# Fitting a nanobody to a Coprococcus histidine kinase

A phenylalanine on a loop of this Coprococcus histidine kinase offered an aromatic ring to any approaching binder. The site around it included the side chains of several strands and a patch of helical residues. The binder was a 119-residue nanobody. All structures and binding outcomes described here were computed, not measured.

Target sequence, possibly a single domain: MTCNITDLFYYFTEAICDLLKINLSVVAGFVYSKITEAQKDQKELVVQVASRDLKSRMPEYELIRIIGILIDNALESTAPFGTAYLYLDSRQNQIEIKTRNKGSVKTNEFRQNMFSPGYTTKTGDRHGHGYGLYNLKKLTDKYNGKIYLDTVNTDQGDYIQFDVIV

Starting nanobody: QVQLVESGGGLVQPGGSLRLSCAASGSILSFPKMGWYRQAPGEQRESVASMLSLGYKLYADSVKGRFTISRDNAKNTVALQMNSLKPEDTAVYYCHALSVRNGNEYHYWGQGTQVTVSS

Co-folded model of the target and the binder:
């Protein structure tokens, strides 16, 4: 109904159809590349876009940094044959970037330290791999944005959700 | 509402072939992921084959080279060609579809079709 798969794009799915809604061409191409990367790793990245008029004060080259950090975080925490989710929406010159993956936020230590430079919960990562969330926080703060982290309880299990508004 | 209807199950000798088909109907016409699961008595339901949004196909190691999944988006159907069947393939086979709405997963299952491989 919202996408004419038979007329334009043989065998496109809901995730691919939603990419066509992205009015920001650099963001669209970047998200497509992430879907391809995920599937090569035996993972599905499902994308939903709720606005055809995505707007932010943040330029696209910085938006894709935030989107990339969030997608990479979600996919890294997703097992092979698993699914991660990206949601994009826009209101009042701000973009909402939401990701979900299976898991839960269970410790106050994580919540207190997650944006610290170098912080990681991955044992064995000794150097350079704890900067994603730190950089997310810095970029978001530059534009007076907001970051929300939650555990979403569903009948399919618990999900970690990041919700970033910039 | 989404309905999934399987067909093609039955009894077959070892080494034989079956083709399962699943038609999806309802208010959702496109699914990012569709595939097949199976469950033998006393076992947990396990993934057999799935097709992802860009056409990538995933197979359980136990069926690689013997089973082929295909999807016809125009008919909104998914099929599983099962060749070189073994007694270990005996199970109820379920069609599965994934939809995502507002960031939430919705999993849809067919009623299942019995596949029995026996001498």
């Amino acid at each position: 109904m919202t996408c004419n798969i038979t007329d334009l794009f043989y065998y496109f799915t809901e995730a691919i159809c939603d990419l066509l809604k992205i009015n920001l061409s650099v963001v669209a191409g970047f998200v497509y590349s992430k879907i391809t990367e995920a599937q090569k790793d035996q993972k599905e990245l499902v994308v939903q876009v709720a606005s055809r008029d995505l707007k932010s004060r943040m330029p696209e080259y910085e938006l894709i940094r935030i989107i990339g950090i969030l997608i990479d975080n979600a996919l890294e925490s997703t097992a092979p044959f698993g699914t991660a989710y990206l949601y994009l929406d826009s209101r009042q010159n701000q973009i909402e970037i939401k990701t979900r993956n299976k898991g839960s936020v269970k410790t106050n230590e994580f919540r207190q330290n997650m944006f610290s430079p170098g912080y990681t919960t991955k044992t064995g990562d000794r150097h350079g791999h704890g900067y994603g969330l730190y950089n997310l926080k810095k970029l978001t703060d530059k534009y007076n944005g907001k970051i929300y982290l939650d555990t979403v309880n569903t009948d399919q299990g618990d999900y970690i959700q990041f919700d970033v508004i910039v | 509402q989404v309905q999934l209807v399987e067909s093609g199950g039955g009894l077959v000798q070892p080494g034989g072939s079956l083709r399962l088909s699943c038609a999806a109907s309802g208010s959702i016409l496109s699914f990012p992921k569709m595939g097949w699961y199976r469950q033998a008595p006393g076992e947990q339901r396990e993934s057999v084959a799935s097709m992802l949004s860009l056409g990538y196909k995933l197979y359980a190691d136990s069926v690689k080279g013997r089973f082929t999944i295909s999807r016809d988006n125009a008919k909104n159907t998914v099929a599983l060609q099962m060749n070189s069947l073994k007694p270990e393939d005996t199970a109820v086979y379920y069609c599965h579809a994934l939809s995502v709405r507002n960031g939430n997963e919705y999993h849809y299952w067919g009623q299942g079709t019995q596949v029995t491989v026996s001498s």

Numbering runs sequentially along each chain rather than by an antibody scheme. At the start, the nanobody's CDR1 loop touched target Glu14, Val46 and the loop phenylalanine, Phe81. CDR2 reached from the helices to target Glu44 and Phe81, while CDR3 lay against the strands. Each round made one change to the baseline, the best design up to that point.

## Round 1: S53K

S53K, in CDR2, was predicted to impair binding. The serine had hydrogen-bonded to target Gln39 and Glu44, with a further backbone bond to Glu44. Lysine might have paired with that glutamate, yet the variant could not be placed reliably on the target. Its length probably did not suit a position built around short polar contacts.

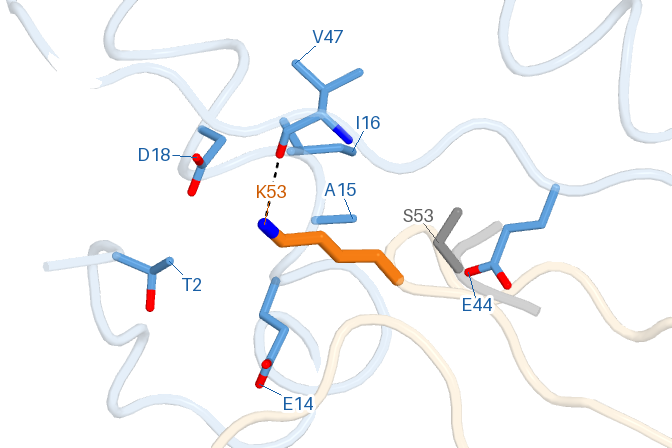
S53K near target Glu14, Ile16 and Glu44, with the old side chain in gray, the new one in orange and target residues in blue. In every panel, a dashed line is a polar contact in that particular model; the text follows the consensus of the predictions, so the two can differ.

## Round 2: E105P

The CDR3 change E105P scored above the baseline and was kept. Glutamate had hydrogen-bonded to target Tyr159, whereas proline packed against both Tyr85 and Tyr159. Its ring plausibly suited these aromatic surfaces and stiffened the loop.

The whole pose also shifted, so the gain may not have been purely local. Binder Ser47, in the framework, met target Phe81, while binder Leu54 lost its contact with Thr36 and its backbone bond to Gln39.

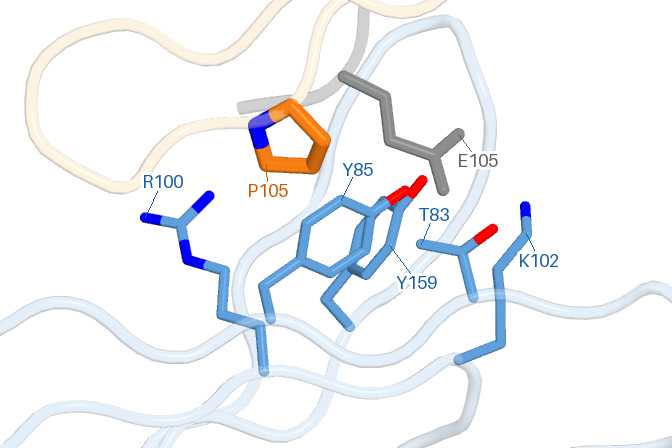
E105P among target Tyr85, Arg100 and Tyr159.

## Round 3: G103A

G103A, also in CDR3, scored level with the baseline and was not kept. In the shifted pose, the glycine made a backbone hydrogen bond to target Gln48. Alanine preserved it and added packing on Tyr87, and binder Leu54 regained its bond to Gln39. There was evidently room for a methyl group, but little benefit.

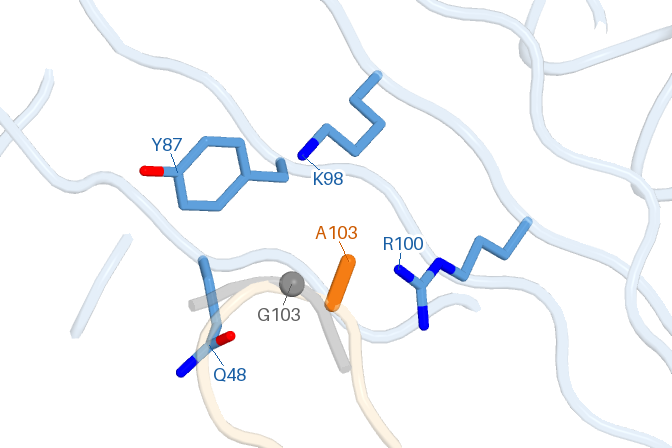
G103A beside target Gln48 and Tyr87.

## Round 4: L58F

With L58F in CDR2, the nanobody was expected to be a much weaker binder. Leucine had rested against target Gln42 and Phe81, and the variant had no dependable pose. Two neighboring aromatic rings can stack well, but here the larger, rigid side chain may not have fitted the space.

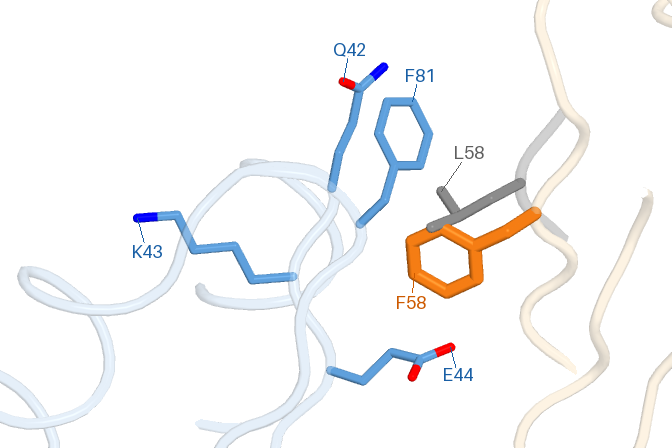
L58F near target Gln42 and Phe81.

## Round 5: P32L

P32L was expected to hurt binding. The CDR1 proline had packed against target Val46, while leucine only grazed Thr13 and Glu14. The change gave up a hydrophobic contact and probably loosened a loop that proline had held in shape.

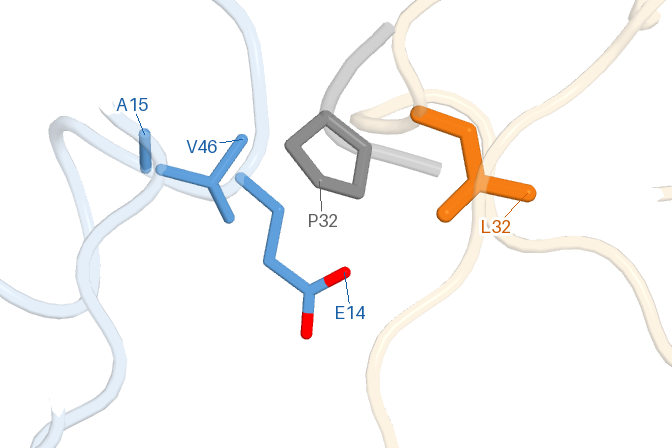
P32L with target Glu14, Ala15 and Val46.

## Round 6: G103Q

G103Q was predicted to improve binding and joined E105P in the baseline. Glutamine retained glycine's backbone bond to target Gln48, added another to Arg100, packed on Tyr87 and hydrogen-bonded to Lys98. Elsewhere, binder Leu54 recovered its bond to target Gln39, and binder Leu98 met Thr83.

Alanine had also reached Tyr87 and restored the Gln39 bond without benefit. The advantage therefore more likely came from the additional contacts, particularly those of a long polar side chain with target Lys98 and Arg100.

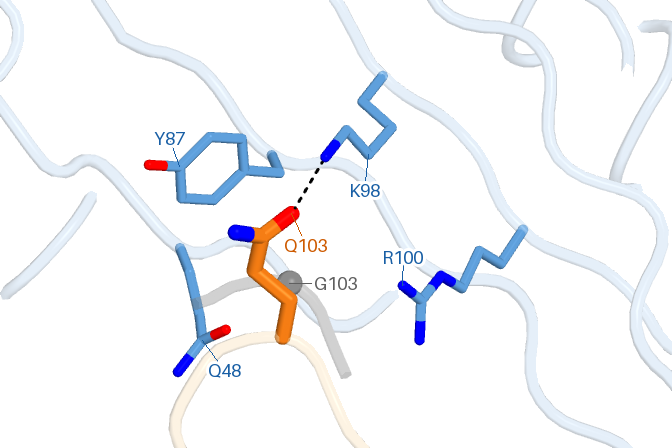
G103Q amid target Gln48, Tyr87, Lys98 and Arg100.

## Round 7: S30T

Predicted binding was essentially unchanged by S30T in CDR1, and serine stayed. It had been lying against target Glu14, whereas threonine lay against Thr2. One small contact apparently substituted for another.

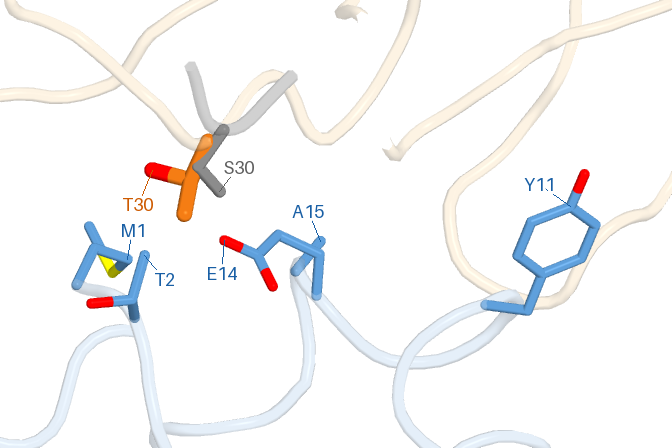
S30T near target Thr2 and Glu14.

## Round 8: S53I

S53I scored far below the baseline. Isoleucine packed on target Phe12, Ala15 and Ile16, but serine's hydrogen bonds to Gln39 and Glu44 disappeared, as did the neighboring backbone bond from binder Leu54 to Gln39. New hydrophobic contacts seemed a poor exchange for that polar network.

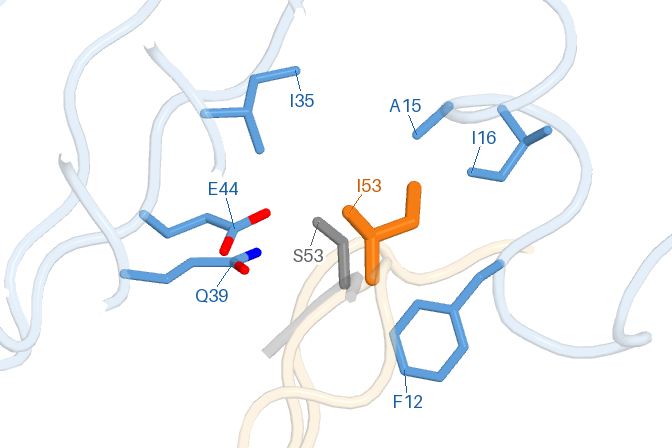
S53I with target Phe12, Ala15, Ile16, Gln39 and Glu44.

## Round 9: N104L

The CDR3 variant N104L was expected to be a weaker binder. Asparagine had hydrogen-bonded to target Arg100. Leucine, of similar size but with no polar group, packed on Thr154 instead. Binder Ser53 gained a contact with target Thr13 and binder Ser30 lost Glu14, but the missing bond to arginine was the simplest explanation.

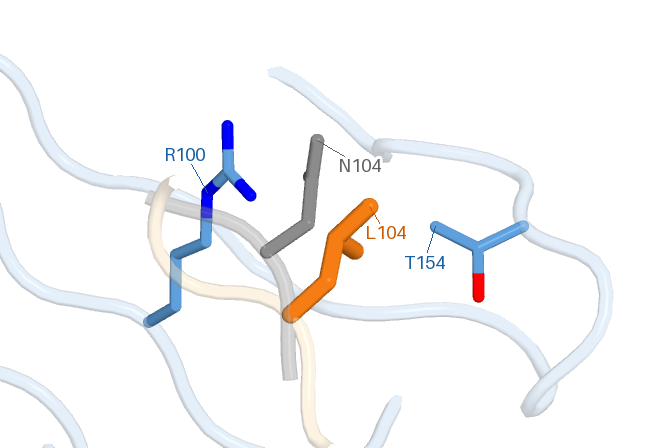
N104L beside target Arg100 and Thr154.

## Round 10: L29I

L29I was expected neither to help nor to hurt, and it was set aside. This CDR1 leucine had no consistent contact with the target, and isoleucine merely brushed Thr6. Swapping isomers at the margin of the interface probably altered little.

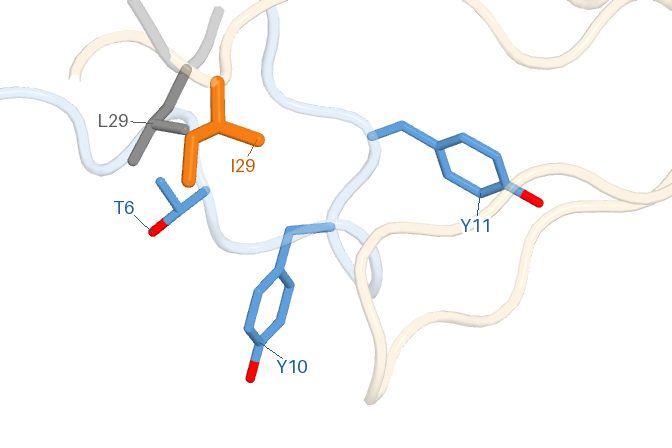
L29I near target Thr6, Tyr10 and Tyr11.

## Round 11: L54H

L54H was predicted to impair binding severely. The CDR2 leucine had packed against target Ile16, Tyr32, Ile35, Thr36 and Gln39, with a backbone bond to Gln39. With histidine, no convincing pose emerged. This helical pocket was largely hydrophobic and probably offered too little to satisfy the ring's polar nitrogens.

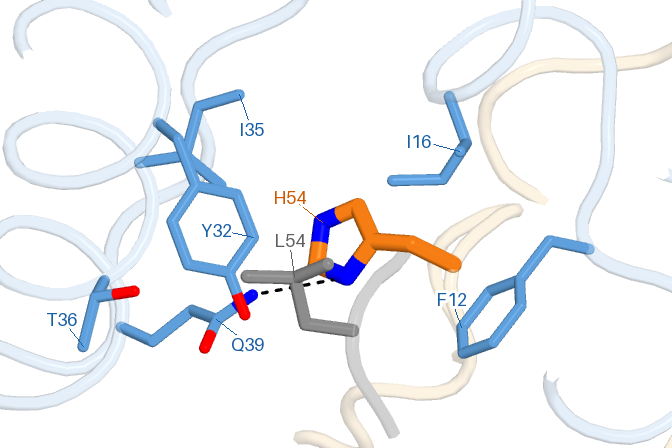
L54H at target Ile16, Tyr32, Ile35, Thr36 and Gln39.

## Round 12: S50T

S50T, in CDR2, scored about the same as the baseline, which stood. Serine and threonine both made only glancing contact with target Phe81. Binder Lys33 gained packing on target Glu44 and a hydrogen bond to Thr83, without any clear predicted benefit.

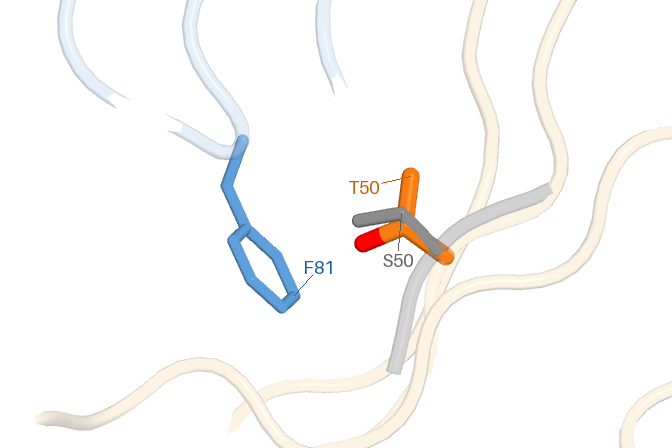
S50T next to target Phe81.

## Round 13: L98R

L98R, in CDR3, was expected to hurt binding badly. Leucine had packed on target Thr83, and arginine formed a salt bridge with Glu44 instead. Binder Ser53 lost its backbone bond to that glutamate, and binder Pro32 moved from Val46 to Glu14, which binder Ser30 left.

New backbone bonds from binder Ser53 to target Gln39 and binder Tyr59 to Gln42 did not compensate. The long side chain appeared to win its salt bridge by disturbing its neighbors.

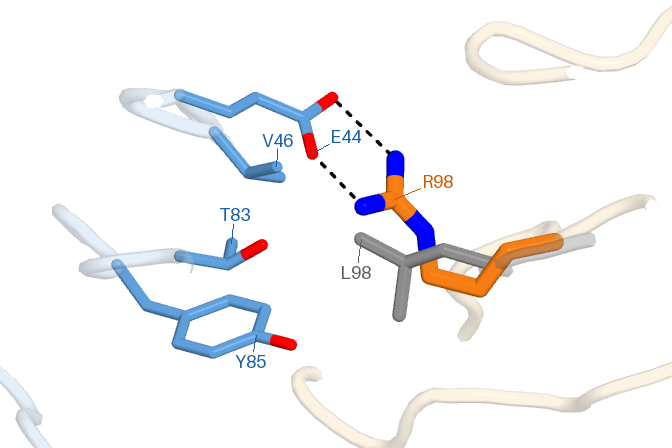
L98R with target Glu44, Val46 and Thr83.

## Round 14: S50Q

S50Q scored above the baseline and was carried forward with E105P and G103Q. Like serine, glutamine scarcely touched target Phe81. Binder Lys33 gained a hydrogen bond to target Thr83, and binder Ser47 lost contact with Phe81. Since the Lys33 bond had also appeared with threonine, the contacts did not explain the improvement.

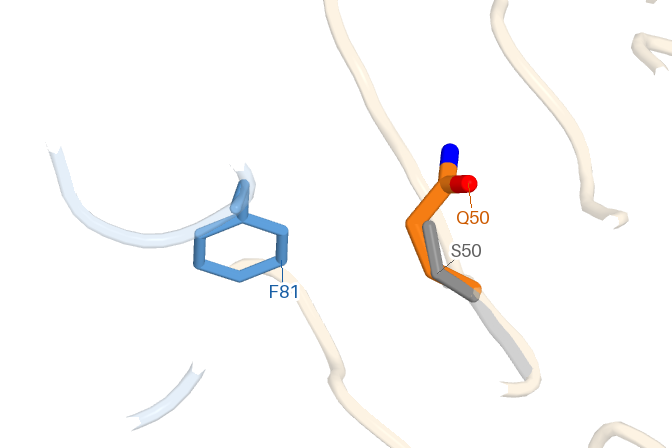
S50Q next to target Phe81.

## Round 15: L54F

L54F was expected to give a stronger binder and entered the baseline. Phenylalanine kept leucine's contacts with target Ile16, Tyr32 and Ile35 and added Ala15 and Leu19, giving up Thr36 and Gln39. A large nonpolar ring apparently filled the pocket better, offering the hydrophobic surface that histidine lacked.

Binder Ser53 now bonded to target Gln39 through its backbone instead of its side chain. Binder Ser47 returned to Phe81, and binder Tyr56 lost contact with Lys40.

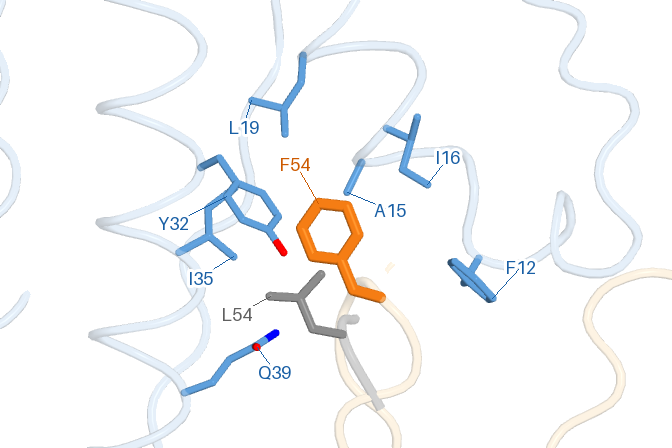
L54F among target Ala15, Ile16, Leu19, Tyr32 and Ile35.

## Round 16: S53I

Repeated beside the new Phe54, S53I again scored far below the baseline. Serine had made backbone bonds to target Gln39 and Glu44 and a side-chain bond to Glu44, while the isoleucine variant had no trustworthy pose. Better packing next door did not seem to make the small polar residue dispensable.

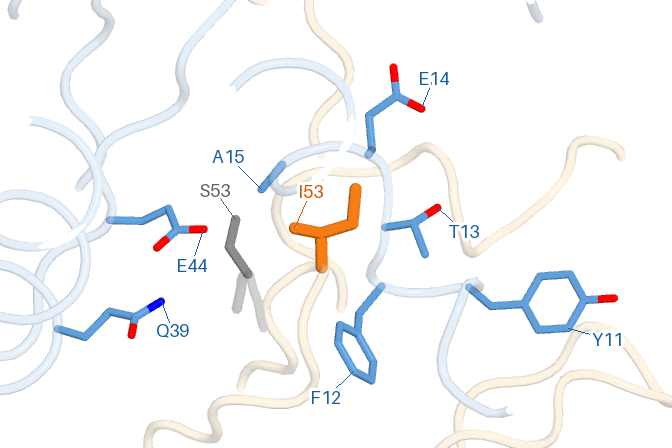
S53I laid onto the earlier design's pose, near target Ala15, Gln39 and Glu44.

## Round 17: F54I

F54I was predicted to impair binding sharply. Isoleucine touched target Ile16, Thr36 and Gln39, but lost phenylalanine's contacts with Ala15, Leu19, Tyr32 and Ile35. Binder Ser53 picked up target Thr13, and its bond to Gln39 reverted to the side chain. Hydrophobic character alone was apparently insufficient: isoleucine, branching close to the backbone, reached less of the pocket than either leucine or phenylalanine.

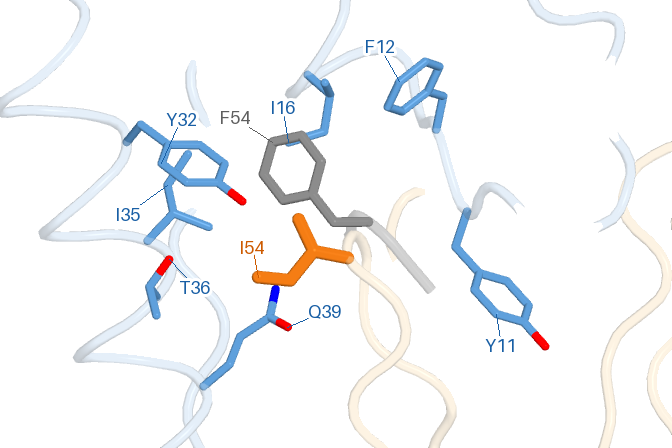
F54I with target Ile16, Tyr32, Ile35, Thr36 and Gln39.

## Round 18: L98Y

The L98Y variant was expected to be a far weaker binder. Tyrosine exchanged leucine's contact with target Thr83 for one with Val46, which binder Val100 then lost. Like arginine, the larger side chain seemed to compete with a neighbor for an existing contact.

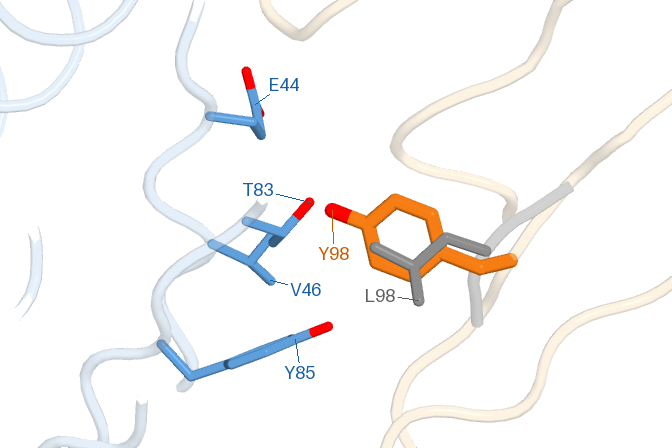
L98Y among target Glu44, Val46, Thr83 and Tyr85.

## What the target favored

The best design combined S50Q, L54F, G103Q and E105P. It scored far above the starting nanobody, and its interface was predicted with confidence.

Final nanobody: QVQLVESGGGLVQPGGSLRLSCAASGSILSFPKMGWYRQAPGEQRESVAQMLSFGYKLYADSVKGRFTISRDNAKNTVALQMNSLKPEDTAVYYCHALSVRNQNPYHYWGQGTQVTVSS

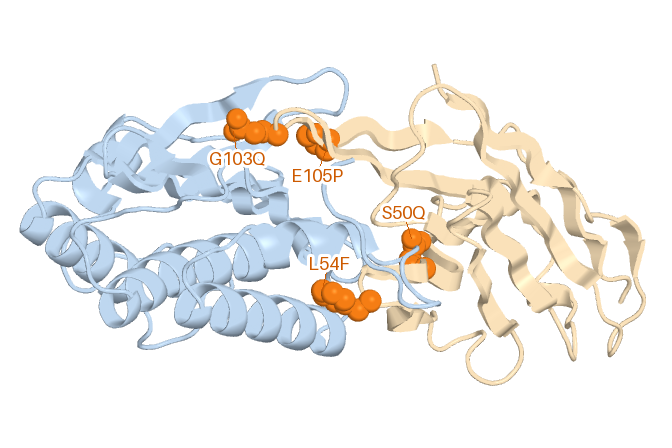
The final complex, with the target in pale blue, the binder in pale orange and side chains that differ from the start as orange spheres.

In CDR2, the predictions favored a large nonpolar ring at binder position 54, filling the pocket of target Ala15, Ile16, Leu19, Tyr32 and Ile35. Beside it, they favored a small polar serine at 53, bonding to target Gln39 and Glu44. Leucine at 58 suited target Gln42 and Phe81, and glutamine was preferred at 50 for reasons that remained unclear.

Along the strands, the predictions favored a long polar glutamine at binder position 103 to reach target Lys98, asparagine at 104 to bond with target Arg100, and proline at 105 against the two tyrosines, Tyr85 and Tyr159. Compact hydrophobic residues completed the fit, with binder Pro32 and Val100 on target Val46 and binder Leu98 on Thr83. Conservative changes at binder positions 29 and 30 made little difference.

The predictions argued against histidine or isoleucine at binder position 54, leucine at 32, larger side chains at 53, 58 or 98, and hydrophobic replacements for the hydrogen bonds at 53 and 104. A new contact, even a salt bridge, was not expected to help when it came at the expense of those around it.